# Designing a minibinder against hemerythrin

The target is hemerythrin from Betaproteobacteria.

Target sequence: MDISSRGLLPELLVLDIPEVDAQHEAIFYRIENLKFHCIEQNDLPEAVVGDLLDYLSEHFATEERIAAARQLDFTDHARMHRETLTTLRGWVRVVLSGQRDVFSFLRYLEIWFERHIREEDQPFAAELHAREARTGAMS

Starting binder: MSEKIKRYRELRKIADEIMKPLFYIADDLQKAGLSPDVAAALWEAFDALSKWDEETEREDRAQ

Computed backbone of the complex, before any changes:
Amino acid sequence: MDISSRGLLPELLVLDIPEVDAQHEAIFYRIENLKFHCIEQNDLPEAVVGDLLDYLSEHFATEERIAAARQLDFTDHARMHRETLTTLRGWVRVVLSGQRDVFSFLRYLEIWFERHIREEDQPFAAELHAREARTGAMS
Amino acid sequence: MSEKIKRYRELRKIADEIMKPLFYIADDLQKAGLSPDVAAALWEAFDALSKWDEETEREDRAQ
Repeated sequence: MDISSRGLLPELLVLDIPEVDAQHEAIFYRIENLKFHCIEQNDLPEAVVGDLLDYLSEHFATEERIAAARQLDFTDHARMHRETLTTLRGWVRVVLSGQRDVFSFLRYLEIWFERHIREEDQPFAAELHAREARTGAMS
Repeated sequence: MSEKIKRYRELRKIADEIMKPLFYIADDLQKAGLSPDVAAALWEAFDALSKWDEETEREDRAQ
């Protein structure tokens, strides 16, 4: 029975890159915590969402560092990271100003993050592991 | 109003099931630069359902 990584990180989303998997789990936890606060207060707690987006930015930097260390072409993926952060920070501003609904933002964030892992990070992990297997075979 | 409340609970369950498909279609159209009017309408539906879902859930919790 495989029970590894069973916290808030769904088994189907585990990449077998320990630093990245731990960060993904932390982000799911931070999203759940943000949802709890938004439901309790019917608003968007600025400090909590700011900390989440800062953590997401650090997480993106980690993925880019790992890709660079393995000489993977990460140009399109890194561009999407920057565009996503710009979009999310813009949403936060319009939600905090009362111009847009906080629960729409929460739904977007949850669905986006799961999809990002599945469609962007899984191919990155597959390429990373393939390179590690070739390097290990040569050593 | 019990019957109306039961109907709203059934509708919220259906709305929860369609949120990912709405997201995927709207996001894919937007990224491809295709059918911008359709993508915008889908984002409006996504927003409306998200708001409606929480508002009606709050009313249920207040019972």

All structures and outcomes here are computed predictions, and none has been tested experimentally.

## Step 1: E54D

E54D ranks lower than the starting design, which remains the baseline. On the binder's second helix, aspartate lies against target F103 just as glutamate did, so the contacts do not explain the loss.

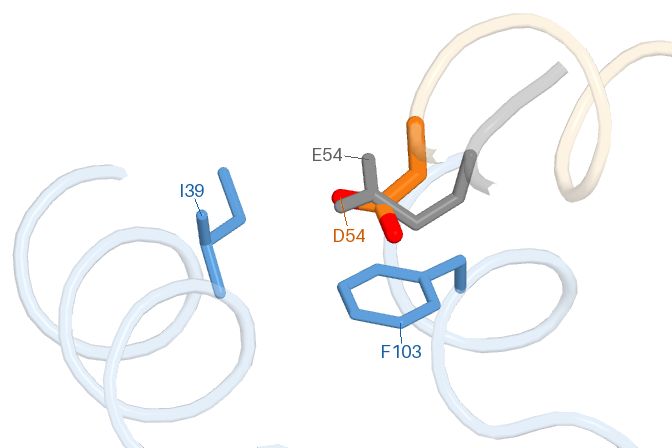
E54D beside target I39 and F103, with the old side chain gray, the new one orange and target residues blue. Here and below, any dashes link polar atoms that lie close in one sampled model; the text counts only contacts that most of the models share.

## Step 2: S50A, K51N, E54R

Together, S50A, K51N and E54R are disfavored by the calculation. A50 and R54 stay against target S104 and F103, respectively, but the shorter, neutral N51 only grazes target D101. Binder D53 also loses its salt bridge to target R107. Either loss could matter.

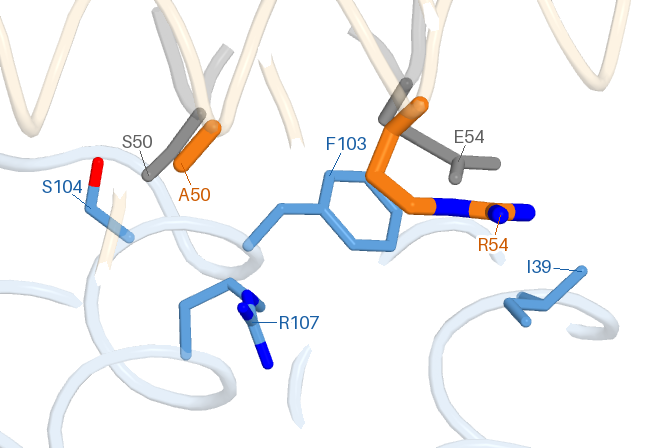
S50A and E54R with target I39, F103, S104 and R107.

## Step 3: F23Y, E54L, R61K

The combination of F23Y, E54L and R61K scores far below the baseline. On the first helix, Y23 keeps phenylalanine's contacts with target Y108, I111 and W112. L54 still meets target F103, while K61 gives up a marginal contact with target I39. A hydroxyl may be costly in the hydrophobic surroundings of position 23, but this step cannot isolate it.

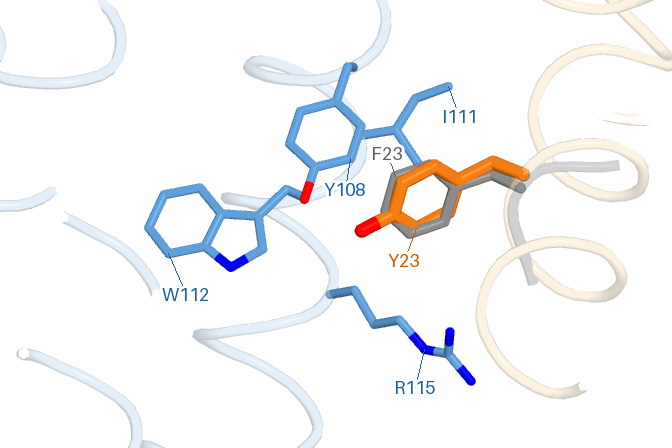
F23Y with target Y108, I111, W112 and R115.

## Step 4: S50D

S50D is predicted to destabilize the complex severely. Serine sat against target S104, whereas the aspartate variant cannot be placed reliably. A larger, charged group probably fits poorly so close to the target surface, with acidic D101 nearby.

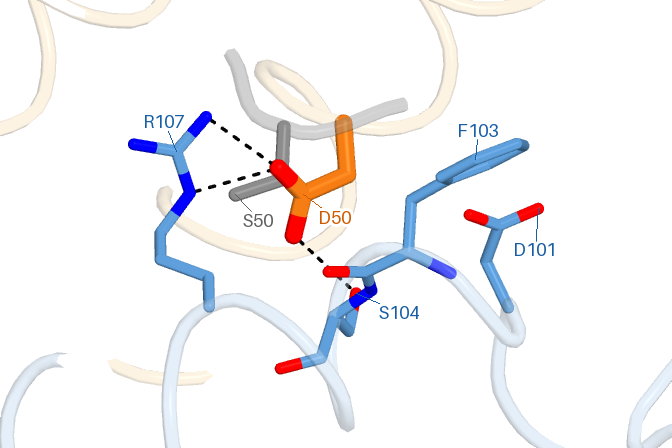
S50D with target D101, F103, S104 and R107.

## Step 5: K20M

K20M is expected to hurt badly, and its binding arrangement is uncertain. This first-helix lysine lay against target I111 and formed a salt bridge with target E114. Methionine can supply a nonpolar chain but no charge, suggesting that the charge matters.

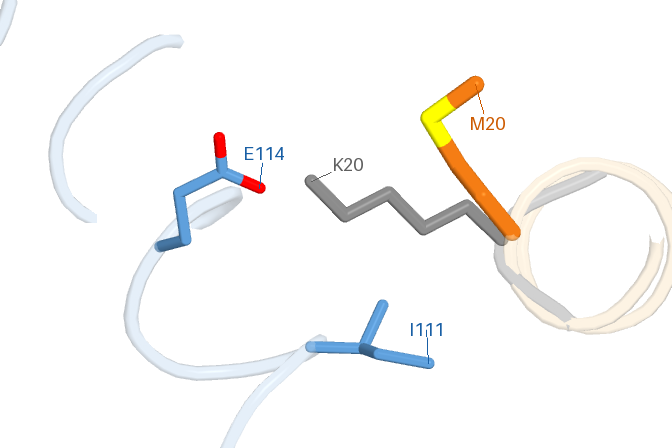
K20M, laid onto the earlier design's pose, with target I111 and E114.

## Step 6: F46L

With F46L, the design ranks lower. The second-helix phenylalanine reached target R107, Y108 and I111, while leucine reaches only Y108. Binder D47 shifts its hydrogen bonding from target S104 to Y108, and binder F23 picks up target W91. These adjustments apparently cannot compensate for the smaller side chain.

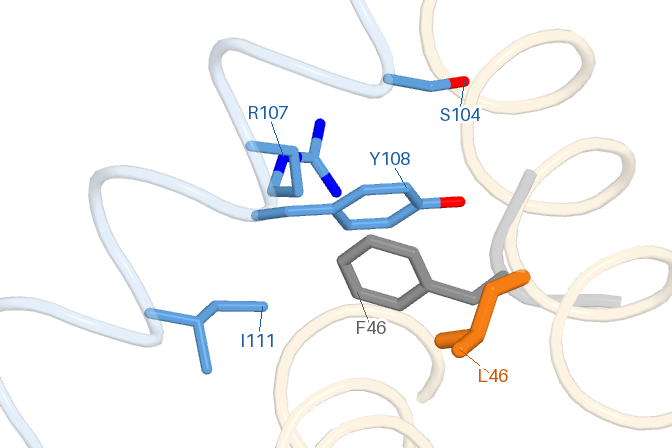
F46L with target S104, R107, Y108 and I111.

## Step 7: E54F

E54F scores about level with the baseline and is not kept. The ring extends the contact from target F103 to K35, I39 and R107, and binder R58 now meets target I39. Broader contact does not by itself improve the prediction.

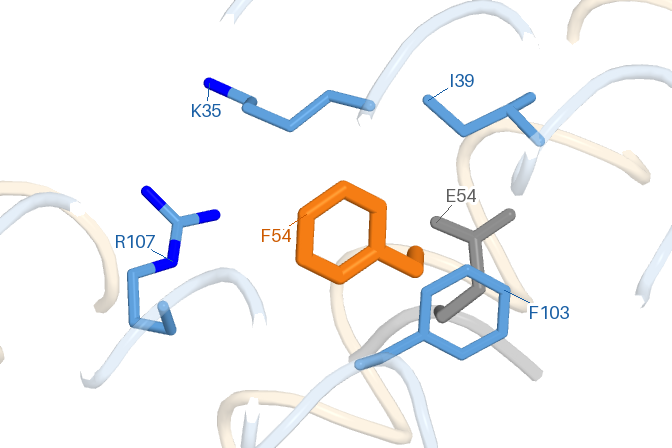
E54F with target K35, I39, F103 and R107.

## Step 8: D28S, E54D, R61E

The calculation strongly disfavors D28S, E54D and R61E together, and finds no dependable placement. D28S removes a first-helix carboxylate that paired with target R115, E54D was already unfavorable alone, and R61E reverses a charge near target I39. Their shares of the loss cannot be separated.

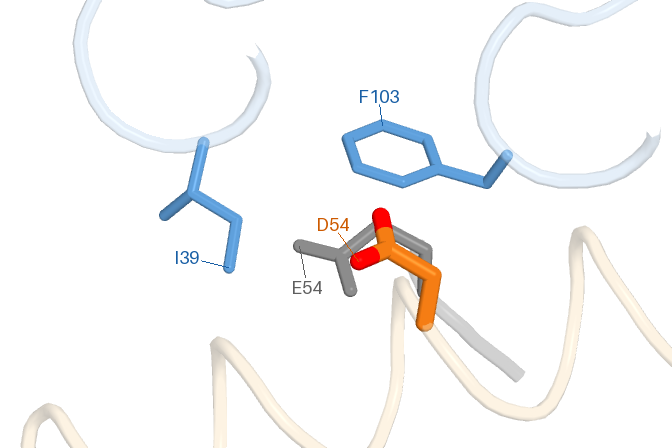
E54D with target I39 and F103.

## Step 9: F23Y, Y24I, E54F

Combining F23Y, Y24I and E54F is expected to hurt greatly. Y23 adds contact with target R115, and F54 spreads over the patch around target F103. I24 still touches R115 but loses tyrosine's hydrogen bond to target R118, which now has binder K20's like charge close by. Since E54F alone was neutral, suspicion falls on the first-helix replacements.

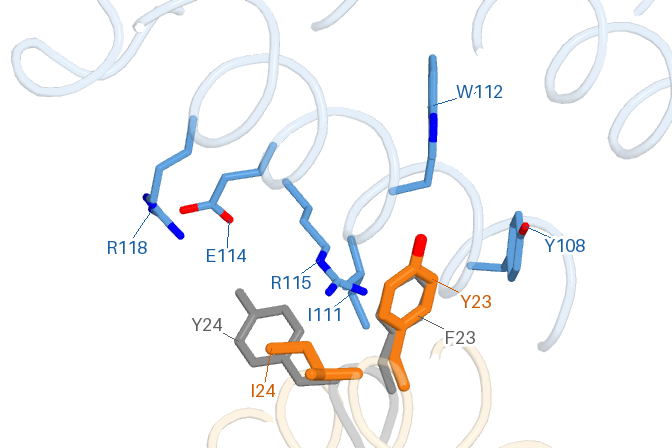
F23Y and Y24I with target Y108, I111, W112, E114, R115 and R118.

## Step 10: F46W, S50A, E57L

F46W, S50A and E57L together score above the starting design and become the baseline. Tryptophan keeps the contacts with target R107, Y108 and I111, extends to S104 and hydrogen bonds to that residue's backbone, which phenylalanine's ring cannot do. A50 stays against S104, although binder D47 no longer packs there. Position 57 has no consistent target contact before or after. The indole is a plausible source of the gain, but it is not isolated here.

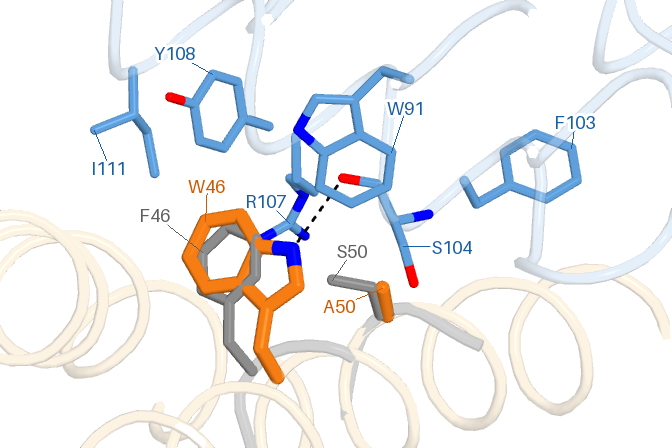
F46W and S50A with target W91, F103, S104, R107, Y108 and I111.

## Step 11: D27Q

D27Q ranks far below the new baseline. On the first helix, a salt bridge to target R115 becomes a neutral hydrogen bond, and binder K31 ends up near that positive arginine. Binder W46 also loses its bond to the target S104 backbone. Negative charge seems important opposite R115.

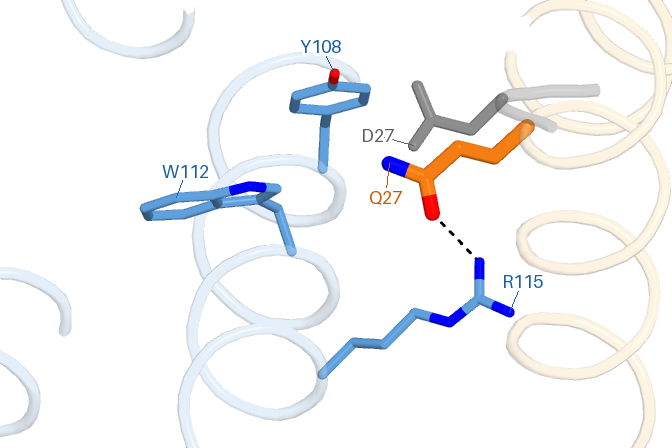
D27Q with target Y108, W112 and R115.

## Step 12: A48G

A48G is predicted to destabilize the complex, although neither residue makes lasting contact with the target. Binder A50 loses contact with target S104, and binder R58 with target N42. Glycine is a poor helix former, so it may loosen the second helix that presents them.

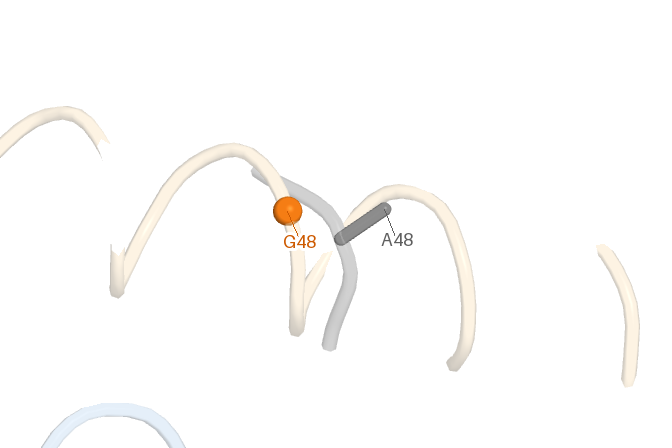
A48G, with no target residue close enough to be drawn.

## Step 13: E54R

E54R is favored by the calculation and joins the baseline. Arginine keeps the contact with target F103, forms a salt bridge with D101 and hydrogen bonds to N42, which binder R58 stops doing. Binder A50 and D53 now meet target F103, and binder L57 reaches target I39. A long, positive side chain appears well suited to this aromatic surface with an acidic neighbor. The same replacement was part of the loss in step 2, perhaps because K51N came with it or because W46 and L57 were absent.

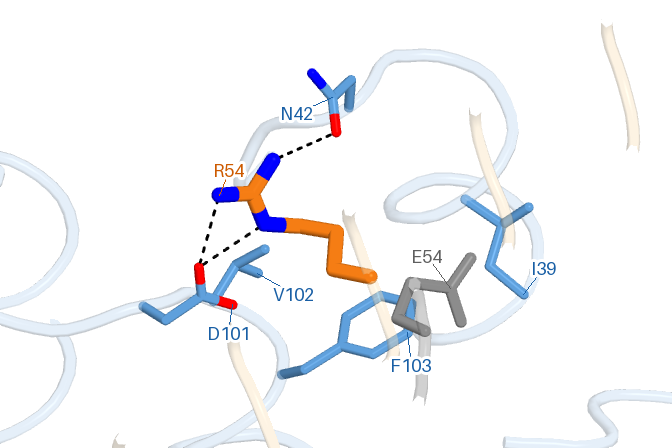
E54R with target I39, N42, D101, V102 and F103.

## Step 14: F23Y, Y24I, R54F

With F23Y, Y24I and R54F, the design scores far below the baseline. Y23 again adds target R115, but I24 loses hydrogen bonds to target E114 and R118, and binder K20 again sits near R118. F54 covers target K35, I39, F103, L106 and R107 while giving up the bonds to D101 and N42. Polar losses on both helices may outweigh the added packing.

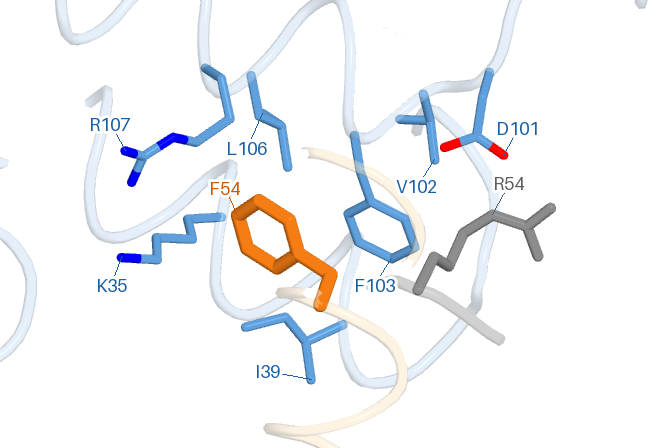
R54F with target K35, I39, D101, V102, F103, L106 and R107.

## Step 15: F23L, D28S, R58I

The set F23L, D28S and R58I ranks much lower. Leucine retains the contacts with target Y108, I111 and W112, but S28 loses the salt bridge to target R115 and I58 no longer reaches target N42. Binder Y24 also loses its hydrogen bond to target R118. D28S has now appeared in two large losses, though never alone.

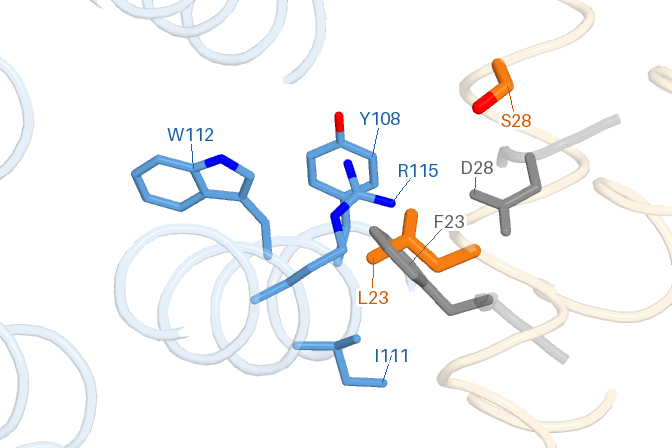
F23L and D28S with target Y108, I111, W112 and R115.

## Step 16: W46F

Reversing the earlier replacement with W46F is expected to hurt, so tryptophan stays. Phenylalanine still meets target R107, Y108 and I111 but loses both the packing against S104 and the bond to its backbone. This isolates a contribution from W46, probably through the indole's size and hydrogen-bond donor.

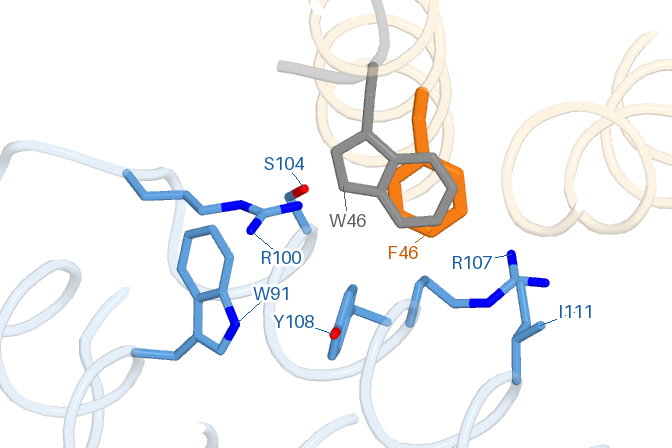
W46F with target W91, R100, S104, R107, Y108 and I111.

## What this target wants from a binder

The best design comes from step 13 and carries F46W, S50A, E54R and E57L. It ranks far above the start, with a confidently predicted interface.

Final binder: MSEKIKRYRELRKIADEIMKPLFYIADDLQKAGLSPDVAAALWEAWDALAKWDRETLREDRAQ

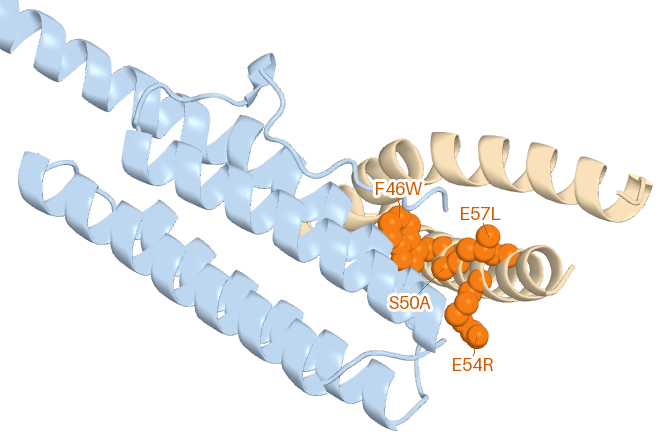
The final complex, with the target pale blue, the binder pale orange and side chains that differ from the start as orange spheres.

The predictions favor an aromatic center, with binder F23, W43 and W46 gathered around target Y108. At position 46, tryptophan beats phenylalanine, which beats leucine. Position 50, against target F103 and S104, accommodates a small, neutral residue but not aspartate.

Around that center, they favor complementary charge: aspartate at binder 27, and probably 28, for target R115, lysine at 20 near target E114, and arginine at 54 for target D101 and N42. Binder D16 and D47 pair with target R107 and R100, though neither was varied. F23 and the hydrogen-bonding Y24 look worth keeping, but were only replaced in combinations.

The calculations argue against neutralizing K20 or D27, trading polar bonds for hydrophobic bulk, and putting glycine at position 48 of the second helix, even though it makes no steady contact with the target.